# Mutating a nanobody against 6-carboxy-5,6,7,8-tetrahydropterin synthase

The target, 6-carboxy-5,6,7,8-tetrahydropterin synthase: MRFRSTKTYGHDIGLSCCFRQWRSTSHCKFLHGYALAVHLEFEADDLDARSWVMDFGSLKPVRRWLEQTFDHKTLVAADDPLLSQMQAMDELGLIQLVVLPRVSCEAFADHIFAWVSGWLADQSLSPRIQLAEVHVREHGANAAKALA

The starting nanobody: QVQLVESGGGSVQAGGSLRLSCAASGSTKLLISMGWFRQAPGKEREGVAALSKEVGLTYYANSVKGRFTVSLDNAKNTVYLQMNSLKPEDTALYYCAATSPGIVSRWRGSGWDYWGQGTQVTVSA

The site spans helical residues of the target, including Arg64, Gln68, Glu91 and Trp115, and a strand running from Leu97 to Leu100. The nanobody approaches it with three loops, CDR1, CDR2 and CDR3. Numbering is sequential along each chain and follows no antibody scheme. All structures and effects here come from a prediction model, and real binding may differ.

## p.Ser100Leu

The nanobody's Ser100, in CDR3, rests against the target's Trp115. What does a larger, hydrophobic leucine do there?

It is predicted to impair binding, and serine stays. Leucine still meets Trp115, but the nanobody shifts, gaining hydrogen bonds to the target's Asp122 while losing the backbone pairing between its Gly102 and the target's Val99. The extra bulk probably pushes CDR3 out of position.

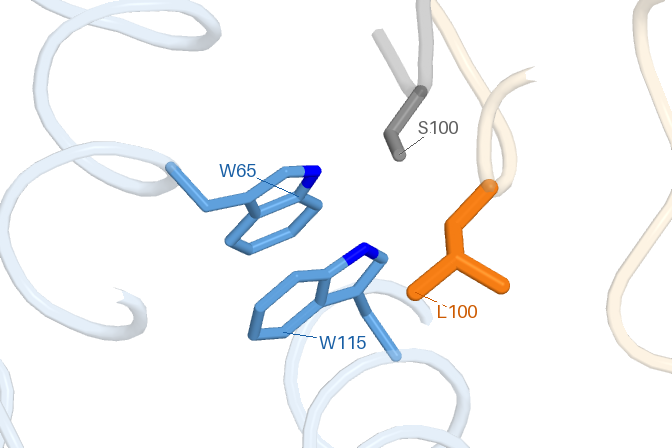
p.Ser100Leu near target Trp65 and Trp115, with the old side chain gray, the new one orange and target residues blue. In every panel, a dashed line is a polar contact in that particular model; only those that persist from model to model count as bonds in the text.

## p.Glu54Gly and p.Leu57Lys

In CDR2, Glu54 lies against the target's Pro101, and Leu57 against its Leu83 and Val99. How does the loop respond to glycine and lysine?

The pair is predicted to be very harmful and is dropped. No reliable binding arrangement emerges. Removing one side chain and bringing a charge to a nonpolar patch could each be responsible.

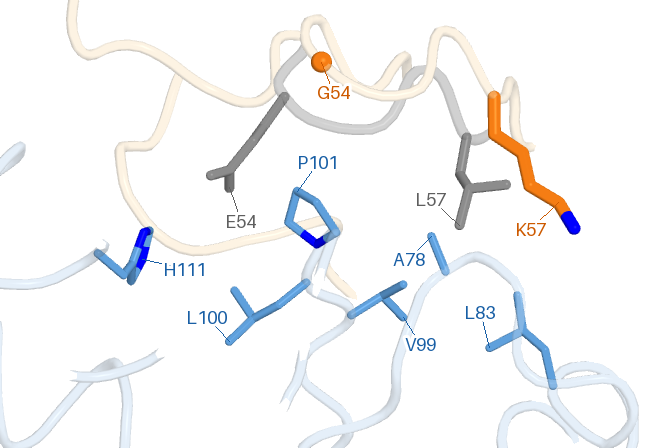
p.Glu54Gly and p.Leu57Lys near target Leu83, Val99 and Pro101.

## p.Glu54Leu

Suppose Glu54, beside the target's Pro101, becomes leucine and nothing else changes. What follows?

This mutation is predicted to improve binding, giving a new best design so far. Leucine keeps the Pro101 contact, although the nanobody's Leu57 loses touch with the target's Val99. A hydrocarbon side chain probably suits the proline ring better than a carboxylate, which is costly to shield from water.

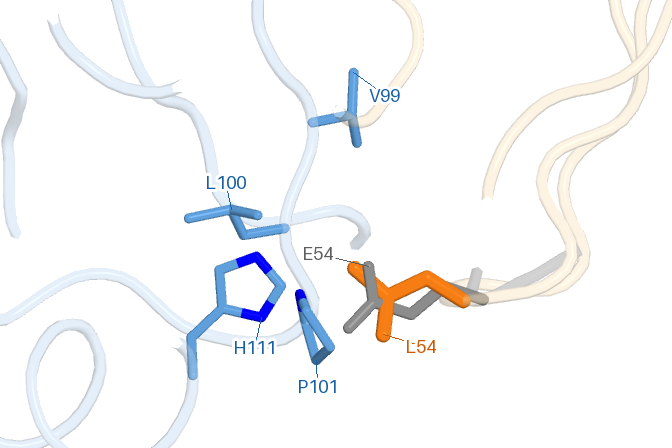
p.Glu54Leu near target Leu100 and Pro101.

## p.Val55Thr and p.Gly102Ala

The nanobody's Val55 sits against the target's Ala78, Leu100 and Pro101, while its Gly102 now only grazes the target's Val98 and Val99. What comes of adding a hydroxyl at one position and a methyl at the other?

Together they are predicted to be helpful, and both are kept. Thr55, similar to valine in shape, holds the same neighbors and adds Val99. Ala102 forms a backbone hydrogen bond with Val99, perhaps because alanine is less flexible than glycine. Either mutation could account for the gain.

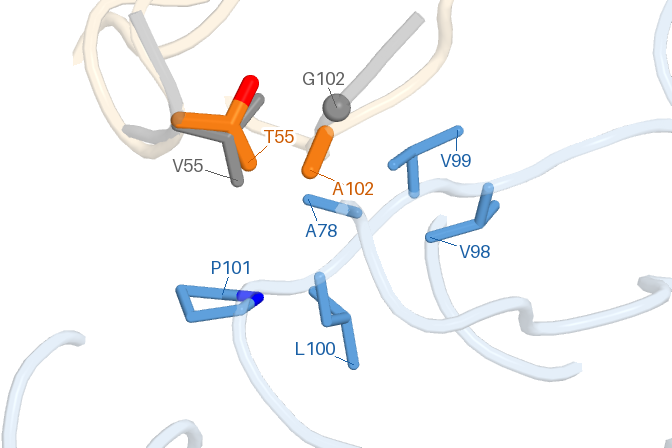
p.Val55Thr and p.Gly102Ala near target Ala78, Val98, Val99, Leu100 and Pro101.

## p.Leu30Tyr and p.Tyr59Ser

Leu30 of CDR1 nestles among the target's Trp115, Gly118, Trp119 and Asp122, its backbone hydrogen-bonded to Trp115. Tyr59 of CDR2 leans on the target's Gln87. What happens when the first gains a ring and the second loses one?

The step is predicted to impair binding severely, so neither mutation stays. The model cannot place the nanobody with confidence. Tyrosine may fit poorly against the helix, and serine may be too short to reach Gln87.

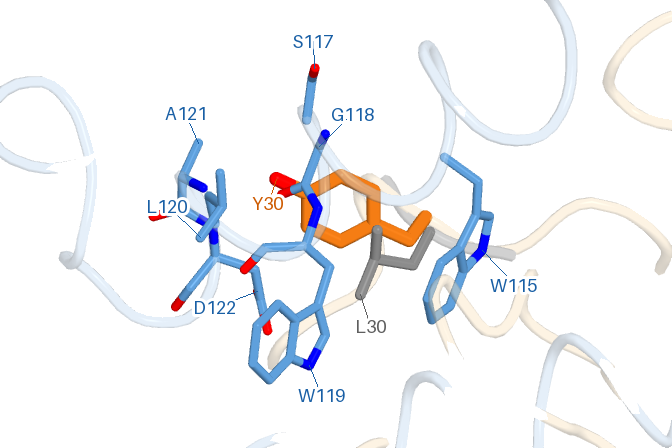
p.Leu30Tyr laid onto the earlier design's pose, near target Trp115, Gly118, Trp119 and Asp122.

## p.Ser100Pro and p.Gly111Asp

The nanobody's Ser100 now touches the target's Trp115 and makes a backbone hydrogen bond to its Trp65. Gly111 of CDR3 brushes the target's Gln68. How do a rigid ring and an acid fare?

They are predicted to be harmless but no real help, and are not carried forward. Proline keeps the Trp115 contact without the hydrogen bond, and Asp111 finds no lasting partner. The nanobody's Arg106 trades a salt bridge with the target's Glu91 for contact with Asp90, so gains and losses may cancel.

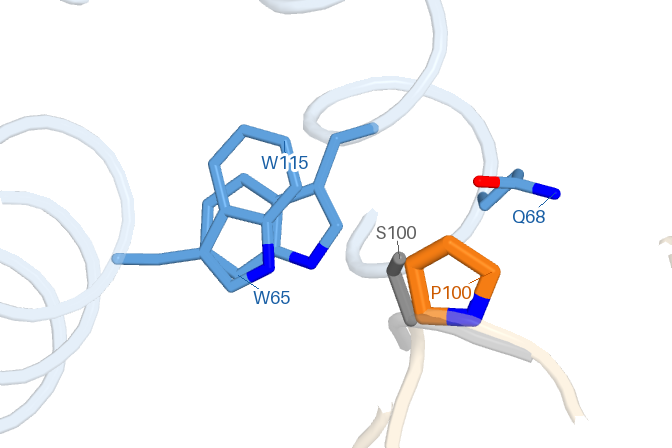
p.Ser100Pro near target Trp65, Gln68 and Trp115.

## p.Leu54Tyr and p.Thr55Tyr

The nanobody's Leu54 and Thr55 both cover the target's Leu100 and Pro101, and Thr55 also reaches Ala78 and Val99. What would two tyrosines make of this patch?

They are predicted to do great harm to binding and are discarded. Tyr54 merely skims the target's Ala114, while Tyr55 keeps Pro101 and hydrogen-bonds to His111. Ala102 loses its backbone bond to the target's Val99, suggesting that the rings pry the nanobody from the strand.

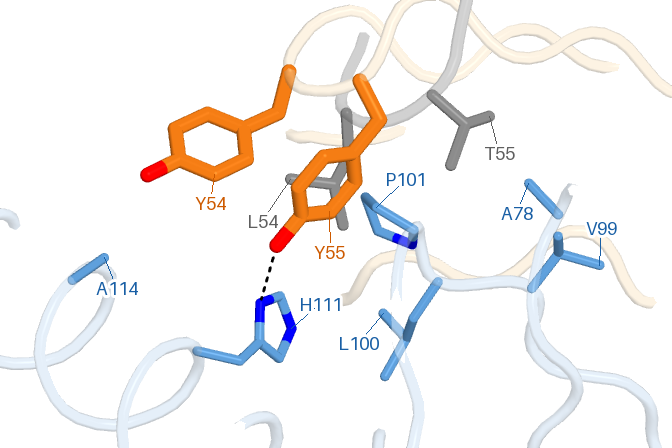
p.Leu54Tyr and p.Thr55Tyr near target Val99, Pro101, His111 and Ala114.

## p.Met34Phe, p.Ser52Asn, p.Ser100Pro and p.Val104Leu

The nanobody's Met34 and Ser52 have no consistent contact with the target. Its Ser100 meets the target's Trp65 and Trp115, and its Val104 lies on Leu97 and Val99. What is the net effect of changing all four?

The combination is predicted to improve binding and becomes the best design so far. Asn52 hydrogen-bonds to the backbone of the target's Val99, Leu104 touches that same residue, Pro100 stays on Trp115, and Phe34 remains out of contact. The nanobody's Tyr59 also reaches the target's Glu91. Asparagine's longer reach is a plausible explanation, but this step cannot single out one mutation.

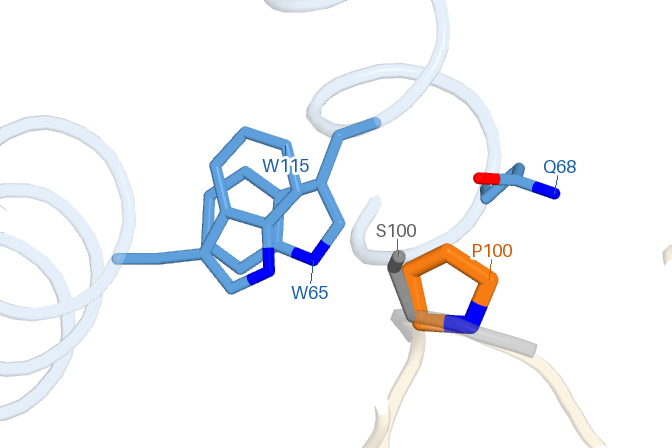
p.Ser100Pro near target Trp65, Gln68 and Trp115.

## p.Ile32Asn and p.Gly111Asp

Ile32 of CDR1 only grazes the target's His111 and Trp115, as the nanobody's Gly111 does Gln68. Does it matter if these fringe positions turn polar?

The change is predicted to be helpful, and both mutations are adopted. Their own contacts hardly explain it: Asn32 stays marginal and Asp111 just brushes the target's Gln96. Elsewhere, CDR3's Ser105 meets the target's Gln87 and Arg108 hydrogen-bonds to Gln96, though Arg106 nears the like-charged Lys73. The benefit may come indirectly, through loop shape.

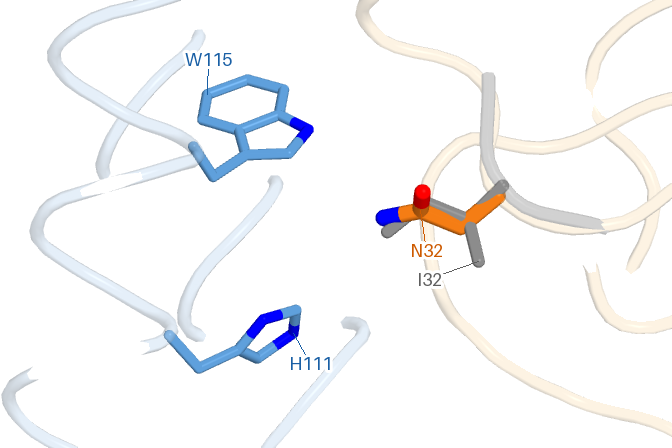
p.Ile32Asn near target His111 and Trp115.

## p.Leu57Gly and p.Thr99Leu

The nanobody's Leu57 now rests on the target's Ala78, and its Thr99 lightly touches Gln68. What if the first loses its side chain and the second grows?

This is predicted to impair binding, and the pair is set aside. Gly57 has no stable contact, Leu99 gets no better hold on Gln68, and the nanobody's Trp107 loses its hydrogen bond to the target's Glu91. Uncovering Ala78 may be part of the cost.

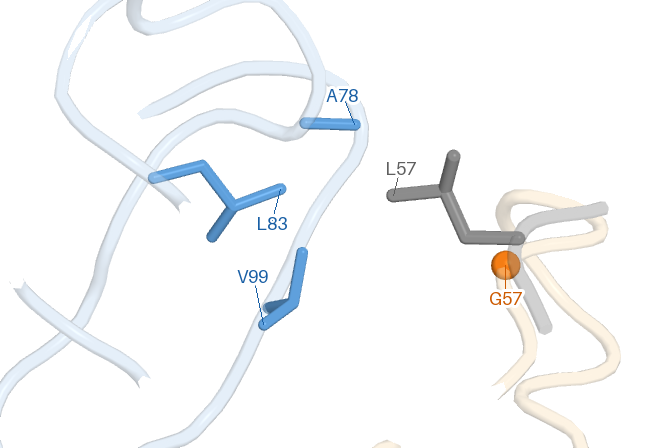
p.Leu57Gly near target Ala78, Leu83 and Val99.

## p.Leu30Tyr and p.Ser105Ile

The nanobody's Leu30 still lies among the target's Trp115, Gly118, Trp119 and Asp122. Its Ser105 touches the target's Gln87 and hydrogen-bonds to Asp90. How do larger residues fare at both?

The predicted harm to binding is large, and neither is kept. Tyr30 holds the tryptophans but loses Gly118 and Asp122. Ile105 touches Gln87 and Glu91, with no hydroxyl to offer Asp90. The nanobody's Ser27, Trp107 and Arg108 all lose hydrogen bonds. Both Tyr30 variants fare badly, which casts suspicion on that ring, though it is never tested alone.

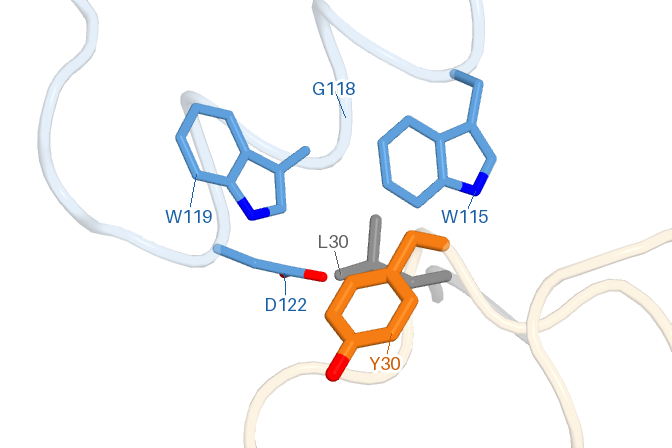
p.Leu30Tyr near target Trp115, Gly118, Trp119 and Asp122.

## p.Thr55Trp and p.Ser105Asp

Thr55 of CDR2 fits against the target's Ala78, Val99, Leu100 and Pro101, while Ser105 of CDR3 bonds to the target's Asp90. What do tryptophan and aspartate bring?

They are predicted to be highly harmful and go no further. The model finds no convincing complex. Tryptophan probably crowds a space suited to threonine, and aspartate would set one negative charge beside another.

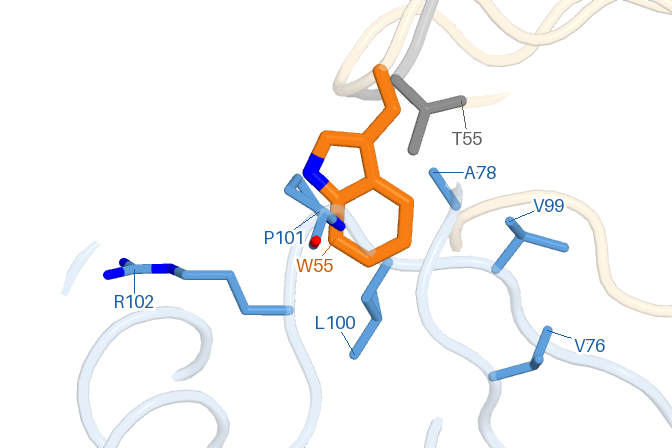
p.Thr55Trp laid onto the earlier design's pose, near target Ala78, Val99, Leu100 and Pro101.

## p.Leu57Gly and p.Asp111Glu

The nanobody's Leu57 covers the target's Ala78, and its Asp111 skims Gln96. How does glycine at 57 do alongside a longer acid at 111?

The pair is predicted to impair binding and is left behind. Glu111 only grazes the target's Gln68 and Gln96, Gly57 again lacks a partner, and the nanobody's Trp107 again lets go of its bond to Glu91. The repetition points toward the missing leucine as a cause.

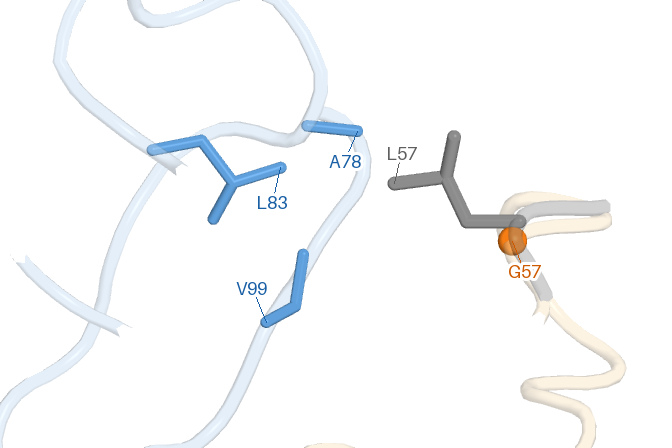
p.Leu57Gly near target Ala78, Leu83 and Val99.

## p.Pro100Gly and p.Asp113Arg

In CDR3, Pro100 now lightly touches the target's Trp65, Gln68 and Trp115. Asp113 forms a salt bridge with the target's Arg64 and a hydrogen bond with Gln68. What follows from loosening the backbone and reversing the charge?

The step is predicted to be harmful, so proline and aspartate remain. Gly100 only brushes Trp65, and Arg113 sits close to Arg64. Repulsion in place of attraction is a likely reason, with added flexibility perhaps contributing.

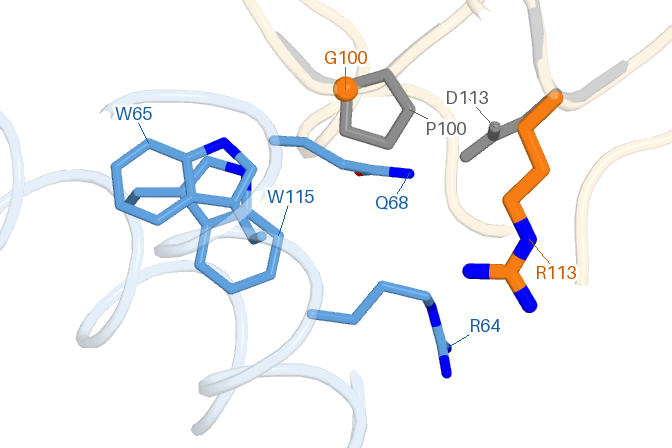
p.Pro100Gly and p.Asp113Arg near target Arg64, Trp65, Gln68 and Trp115.

## p.Arg108Phe

The nanobody's Arg108 hydrogen-bonds to the target's Gln96. How does an aromatic ring compare?

Phenylalanine is predicted to impair binding, and arginine stays. The ring makes no steady contact. The nanobody's Leu104 gains a backbone bond to the target's Leu97, but its Tyr59 and Ser105 slip off Gln87. Arginine's hydrogen bond probably helps hold this side of the interface in place.

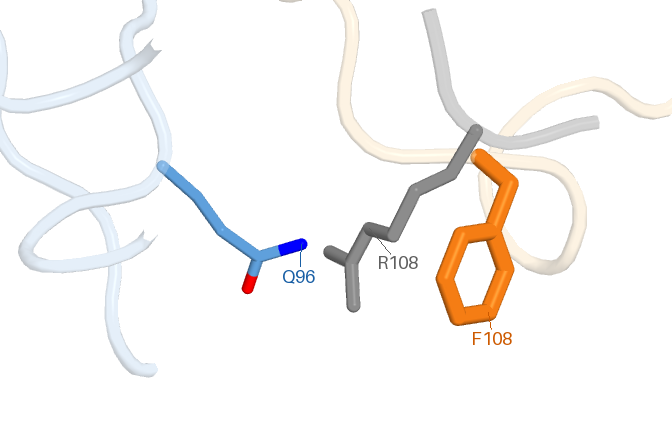
p.Arg108Phe near target Gln96.

## p.Leu104Phe and p.Asp113Gly

The nanobody's Leu104 now just touches the target's Gln87 and Val99, while its Asp113 pairs with Arg64 and Gln68. What is the balance when one is enlarged and the other stripped to glycine?

On balance the mutations are predicted to be harmful, and both are dropped. Phe104 presses more firmly on Gln87 and Val99, but Gly113 has no partner and the nanobody's Trp107 loses its bond to the target's Glu91. The extra packing seems not to repay the lost polar contacts.

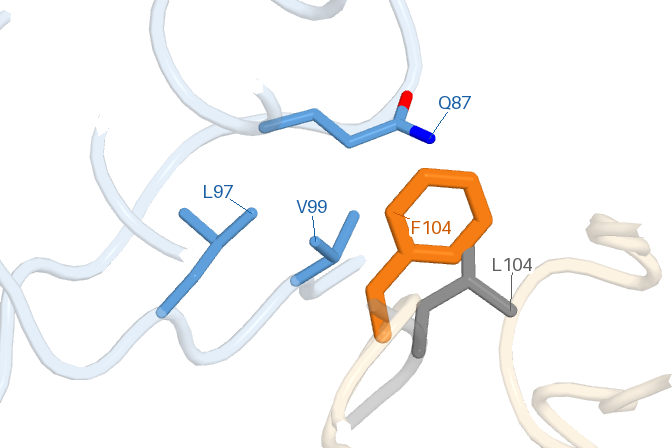
p.Leu104Phe near target Gln87, Leu97 and Val99.

## The resulting design and its interface

The best design overall carries p.Ile32Asn, p.Met34Phe, p.Ser52Asn, p.Glu54Leu, p.Val55Thr, p.Ser100Pro, p.Gly102Ala, p.Val104Leu and p.Gly111Asp. It is predicted to bind far better than the start, with a confidently modelled interface.

Its sequence: QVQLVESGGGSVQAGGSLRLSCAASGSTKLLNSFGWFRQAPGKEREGVAALNKLTGLTYYANSVKGRFTVSLDNAKNTVYLQMNSLKPEDTALYYCAATPPAILSRWRGSDWDYWGQGTQVTVSA

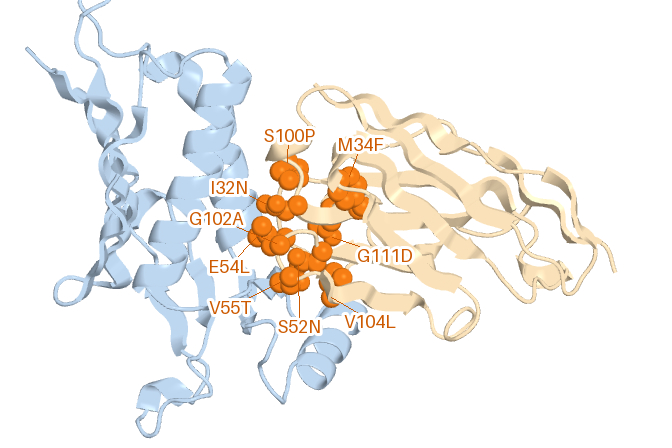
The whole final complex, with the target pale blue, the nanobody pale orange and side chains that differ from the start as orange spheres.

What does this target want? The predictions favor compact, largely nonpolar side chains on its hydrophobic patches: the nanobody's Leu30 against the target's Trp115 and Trp119, and its Leu54, Thr55 and Leu57 across the surface from Ala78 to Pro101. They also favor hydrogen bonds to the backbone of the target's Val99, supplied by Asn52 and the backbone of Ala102.

The polar rim calls for matching partners. In the preferred design, the nanobody's Asp113 pairs with the target's Arg64, Ser105 and Arg106 with Asp90, Tyr59 and Trp107 with Glu91, and Arg108 with Gln96.

The predictions argue against leucine at nanobody position 100 and phenylalanine at 108. Less directly, since these come from paired mutations, they discourage large aromatic rings at 30, 54 and 55, glycine or lysine at 57, replacing the hydroxyl at 105, and removing the acid at 113.